Client: A phenylalanine on one of the target's strands lies within reach of a 76-residue minibinder. The target is a bacterial DUF2314 domain-containing protein.

Target sequence: MNLRTAYLLLILLLCGASRAIAQDPQKPSPLAPNAPPDRSGQITSEQLRKFEEAIKPYVEKARKTWPDAKKRFLAGLPPKHVFTVTTRLYDSTGRFEQVFIEVKEIKDGKITGLIASDVEFISKYKYGDAYTFPETDLIDWTISKPDGTEEGNVVGNFLDTYKPD

Starting binder: DLLDAIARNPGEDEFEVNFDRLSWKERQLVLAAFFFKRPVRIGGYEFVVGFTSDGNLILKIRENDDPDAPAFDADE

In silico complex, binder last:
Amino acid sequence: MNLRTAYLLLILLLCGASRAIAQDPQKPSPLAPNAPPDRSGQITSEQLRKFEEAIKPYVEKARKTWPDAKKRFLAGLPPKHVFTVTTRLYDSTGRFEQVFIEVKEIKDGKITGLIASDVEFISKYKYGDAYTFPETDLIDWTISKPDGTEEGNVVGNFLDTYKPD
Amino acid sequence: DLLDAIARNPGEDEFEVNFDRLSWKERQLVLAAFFFKRPVRIGGYEFVVGFTSDGNLILKIRENDDPDAPAFDADE
């Protein structure tokens, strides 16, 4: 992934909110279904809400294409292909960070895999831990191939290559 | 100011920042760092990125022993 390209595209996507400091603290994040109920995802940041709105169509596309990727995983991916998904970890206060999960099993509407990124904020978890979550909490999926190419990564590619109108 | 907060709070490695108050460049860098799980360099510090439930930015200082390691750089 090109870090400068992702940087530039994300800048262009999120430039629109220099206005009103006052925010609507009552709007829940559409991408945080696992947030603790008593802190129930009330996003007061206008800019974070806009980011979540901007990626939403691509998250939906990743979820629409997920059944075919799942079928390929269940049939057996070729050697050295790595199936990775993106999701968020939350603590009891609703702090969150994004993580990559290397998929090991998909069963009963749930994904089980190994946390494949350092965990910096959510002290219950660490790199290499097993983690199980509903398929419906999927943000993105990627099949990484040994030749360095990939399939999927729809949300990542949007952020990496998106050019605003 | 984040750098002033770091200087006034030696030994503290987590800083909660109002995301909406960042410049548009800073917002893009920290969102990229959040999404791609890579640190962001700001003012000579290296940070990893998380959020509070209400959308405030959490920046955690990481010691980096390889200054050439990949990161998003705000000091352009």

Consultant: That is target F96, whose backbone pairs with binder F51. Nearby, the binder's second helix lays F34, F35 and F36 against the target. Every structure and binding outcome here is computed rather than measured.

Client: Take D20->N/R27->K/F34->Y/F35->Y. Binder D20 has no steady contact, and R27 grazes target L14 and Q47. F34 rests on target R88 and F96 through Q98, and F35 on a largely hydrophobic patch including I139, V155 and L159. Does this undermine what the starting design does well?

Consultant: Yes, predicted binding weakens, so the start remains the incumbent. The binder shifts, Y34 hydrogen-bonds to target R88, and Y35 loses target F51 and I139. A hydroxyl may suit that greasy patch poorly, but no mutation is isolated.

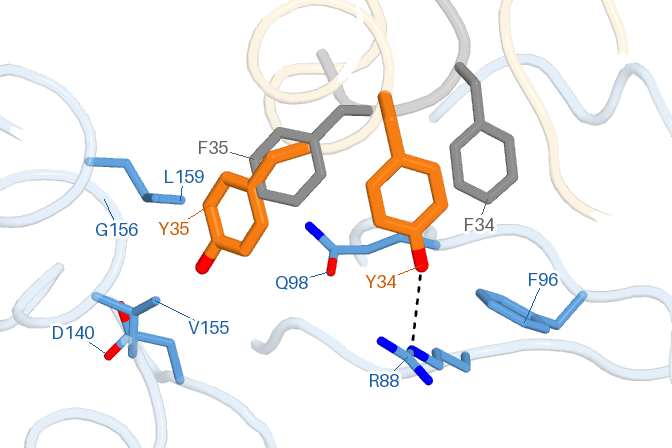
F35->Y and F34->Y near target R88, F96, Q98 and L159, with old side chains gray, new ones orange and target residues blue. Only one of the repeated predictions is pictured each time, with dashes for its possible hydrogen bonds; only those that persist from model to model count as bonds in the text.

Client: Binder A69, in a loop, has no steady target contact. Tell me what A69->R does to affinity.

Consultant: It leaves predicted affinity about unchanged, and the incumbent stays. R69 finds no lasting partner either, although the pose moves and binder R62 gains a salt bridge to target D118.

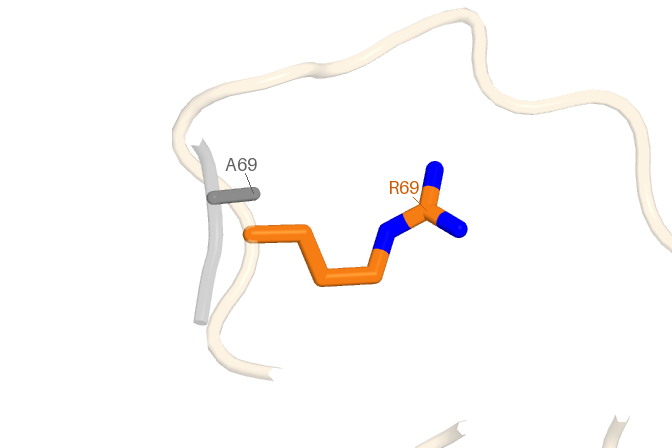
A69->R, with no target residue close enough to draw.

Client: Does D20->L, at that loop aspartate with no steady contact, improve recognition?

Consultant: No, predicted recognition worsens sharply, and no reliable pose emerges. The contacts don't explain it; perhaps the loop needs a polar residue to hold its shape.

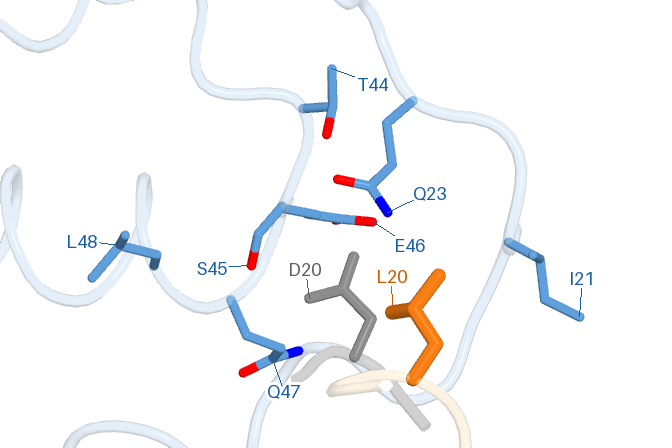
D20->L laid onto the earlier pose, near target T44, S45, Q47 and L48.

Client: Binder F34 lies against target R88, F96, E97 and Q98. Does the F34->H variant bind more tightly than the incumbent?

Consultant: No, modelled binding is much weaker. The pose shifts and histidine only brushes the target. Its smaller, more polar ring probably cannot fill the space phenylalanine occupies.

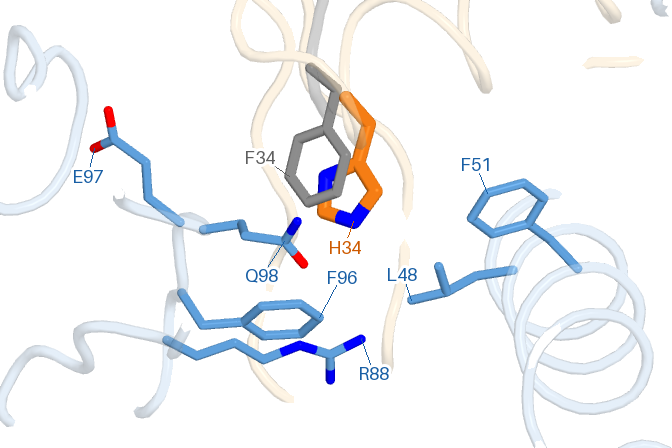
F34->H beside target R88, F96, E97 and Q98.

Client: Binder G50, on the pairing strand, grazes target F96 and F121. If the binder carried G50->M, would binding get stronger?

Consultant: No, it is predicted to weaken greatly. Methionine touches target R95, F96, E97 and F121, but the binder moves. A long side chain likely wedges apart surfaces that glycine lets meet.

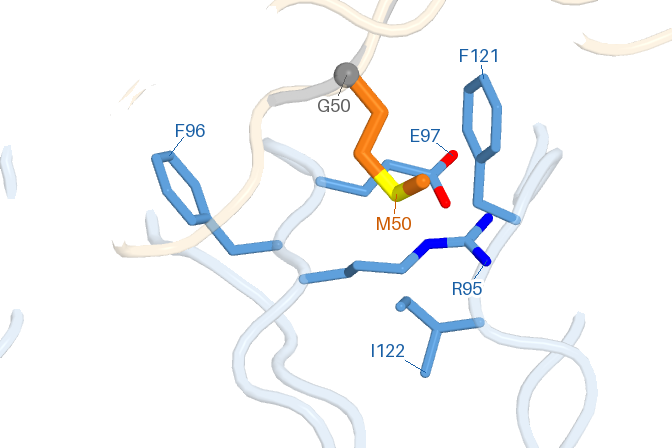
G50->M, with the old binder laid onto the new pose, near target R95, F96, E97 and F121.

Client: Binder A32, on the second helix, just reaches target L10. Before I put A32->F on the order sheet, does it hurt binding?

Consultant: No, it is predicted to help, and this becomes the incumbent. F32 packs against target L3, L159 and D160. As the pose adjusts, binder R27, Q28 and L31 gain contacts with target Y162 or P164. The ring plausibly fills hydrophobic space that alanine leaves empty.

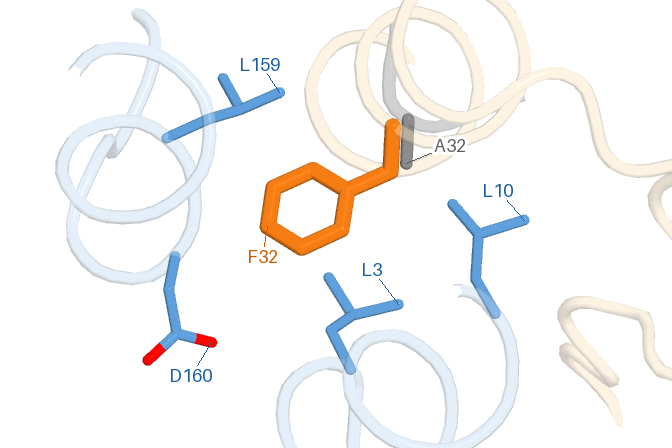
A32->F among target L3, L10, L159 and D160.

Client: Now W24->A/R27->V/S53->G/A69->R. In the incumbent, binder W24 and R27 rest on target P164, R27 also hydrogen-bonds to Q47, S53 pairs with target G94, and A69 has no steady partner. Does this undermine the incumbent's strengths?

Consultant: No, the prediction says it builds on them, and all four mutations carry forward. A24 only skims the target, V27 packs on target Q47 and P164, and G53 keeps the backbone bond. R69 now touches target L10 and forms a salt bridge with D118. Credit cannot be assigned, especially as A69->R alone was neutral earlier.

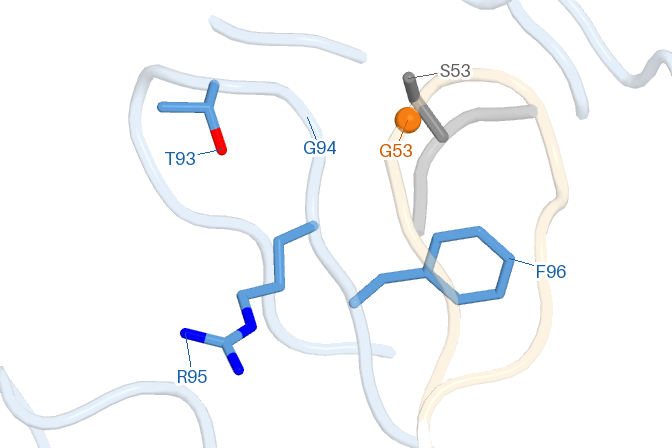
S53->G beside target T93, G94, R95 and F96.

Client: Next is A24->K/F32->W/F51->D/R62->H. Binder A24 skims target P164 and D165, F32 contacts L3 and L159, F51 covers L48 and F96, and R62 bridges to E120. What happens to affinity?

Consultant: Predicted affinity falls, so the incumbent stands. In a shifted pose, K24 touches target D165, W32 loses L3, and H62 loses the salt bridge. D51 keeps its backbone pairing but leaves target L48 and sits near the like-charged E52. That repulsion is a plausible culprit, though the mutations come together.

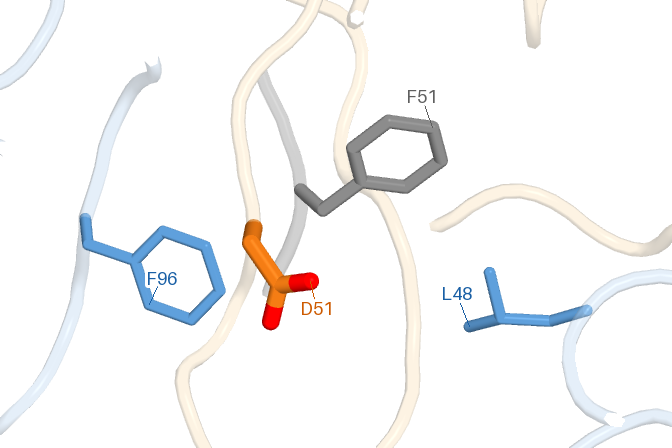
F51->D near target L48 and F96.

Client: Binder D54, in a loop, lightly touches target Q42 through S45. Does D54->Q improve recognition?

Consultant: No, predicted recognition is essentially unaffected. Glutamine brushes the same loop just as lightly, suggesting that the charge matters little. The incumbent stays.

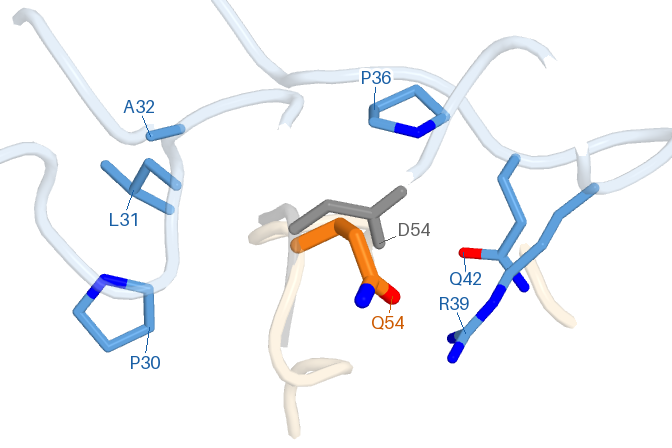
D54->Q, with the old binder laid onto the new pose, near target P36, R39 and Q42.

Client: Consider F19->L/I58->L/R62->K/F72->V. Binder F19 lies on target S45 and Q47, I58 on R95 and F121, R62 bridges to E120, and F72 grazes L3. Does this variant bind more tightly?

Consultant: No, computed binding is about the same, and nothing carries forward. L19 contacts target Q47 and L48, L58 and K62 keep their predecessors' partners, and V72 has none. Binder F32 loses target L159, but the largely conserved chemistry probably preserves the fit.

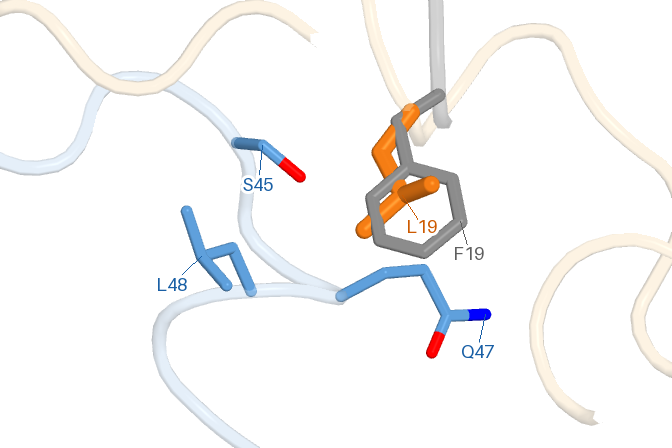
F19->L beside target S45, Q47 and L48.

Client: Binder D20 still has no steady contact. Would D20->T strengthen binding?

Consultant: No, predicted binding stays about level, leaving the incumbent in place. T20 meets target I43, and the shifted binder gains contacts with target S29 and L31 while losing some with Q98 and P164. These may cancel. Threonine's tolerance fits a preference for polar residues here, though leucine was tried in a different background.

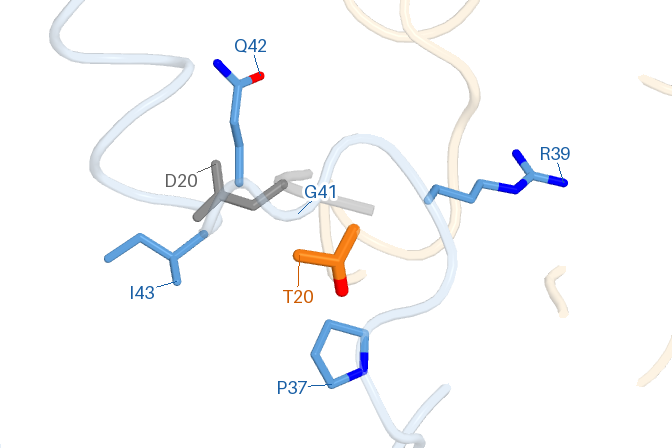
D20->T, with the old binder laid onto the new pose, near target R39, Q42 and I43.

Client: Take K37->D/F51->Y/K60->R/F72->Y. Binder K37 bridges to target E97 and hydrogen-bonds to the backbones of Q98 and D118. F51 covers target L48 and F96, K60 bonds to the E120 backbone, and F72 grazes L3. Before I order it, does binding suffer?

Consultant: Yes, predicted binding suffers badly, with no dependable pose. Aspartate would put negative charge near target E97 and D118, and cannot donate lysine's hydrogen bonds. That is my leading suspect, but the other mutations may contribute.

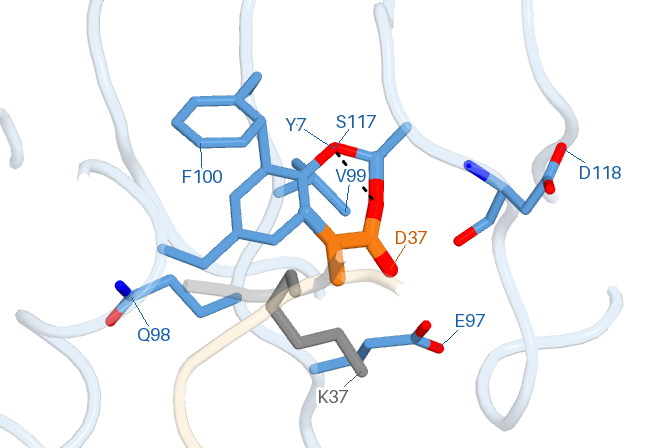
K37->D near target E97, Q98, F100 and D118.

Client: Does R62->P, at the loop arginine that bridges to target E120, undermine the incumbent?

Consultant: No, it keeps pace in the prediction, without displacing it. The pose moves and proline scarcely reaches target E120, so that salt bridge appears dispensable.

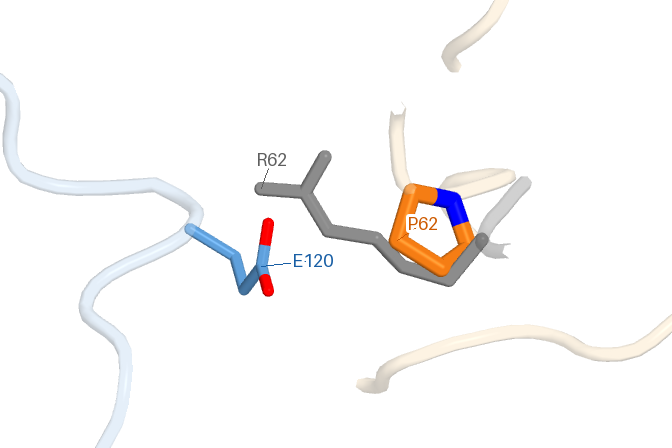
R62->P, with the old binder laid onto the new pose, near target E120.

Client: Binder F36 packs against target Y7, G156 and L159. Tell me what F36->V does to affinity.

Consultant: It lowers predicted affinity. The binder shifts, and valine loses those partners, merely grazing target F100. It is probably too short, and its branching suits a helix less well.

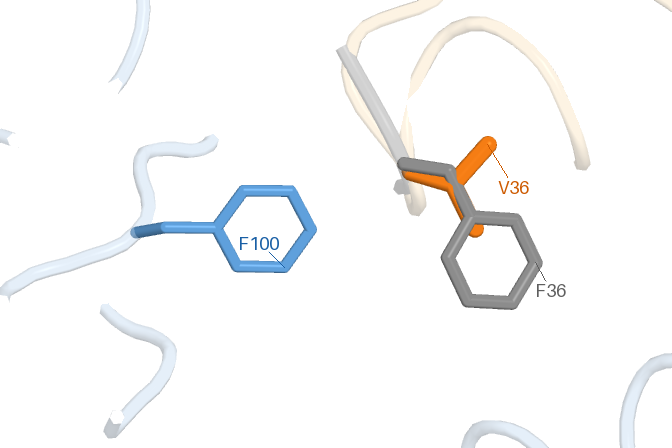
F36->V, with the old binder laid onto the new pose, near target F100.

Client: Binder G53 makes a backbone hydrogen bond with target G94. Does G53->A improve recognition?

Consultant: No, predicted recognition worsens. Alanine keeps the bond and adds contact with target G94, so lost contacts are not the explanation. The loop may prefer a backbone shape that glycine adopts more easily.

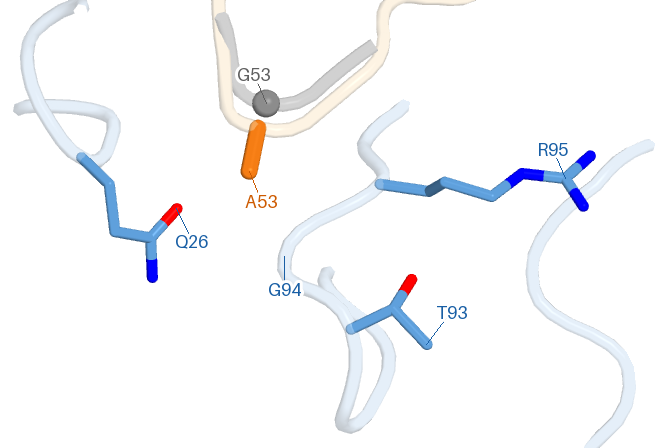
G53->A near target Q26, T93, G94 and R95.

Client: Which design comes out best overall?

Consultant: The one carrying W24->A/R27->V/A32->F/S53->G/A69->R. It is predicted to bind far better than the start, with a confidently modelled interface.

Final binder: DLLDAIARNPGEDEFEVNFDRLSAKEVQLVLFAFFFKRPVRIGGYEFVVGFTGDGNLILKIRENDDPDRPAFDADE

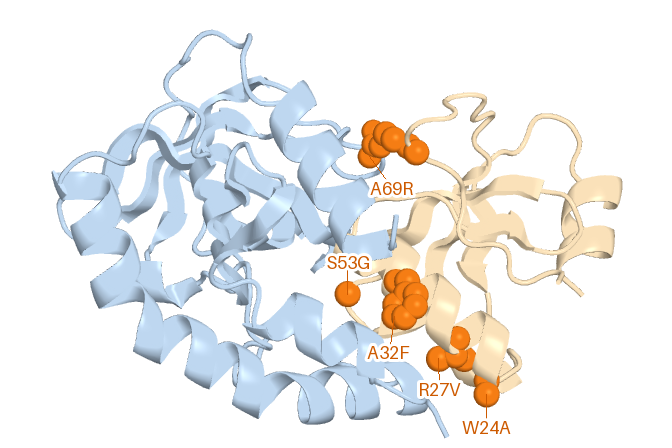
The final complex, with the target pale blue, the binder pale orange and side chains that differ from the start as orange spheres.

Client: What does this target want from a binder?

Consultant: The predictions favor an aromatic helix face. Binder F32, F35 and F36 gather around target L159, while F34 lies against R88, F96 and Q98. Phenylalanine at binder position 32 is the only gain traced to a single mutation.

They also favor backbone pairing with target G94 and F96, with glycine at binder positions 50 and 53. The best design keeps hydrophobic F51 over target L48 and F96, and sets K37 and R69 against the acidic E97 and D118, though their individual worth is unresolved. Binder positions 54 and 62 look forgiving.

Avoid shrinking binder F34 or F36, crowding the paired strand, placing leucine at binder position 20 and, more tentatively, putting acids at binder positions 37 or 51.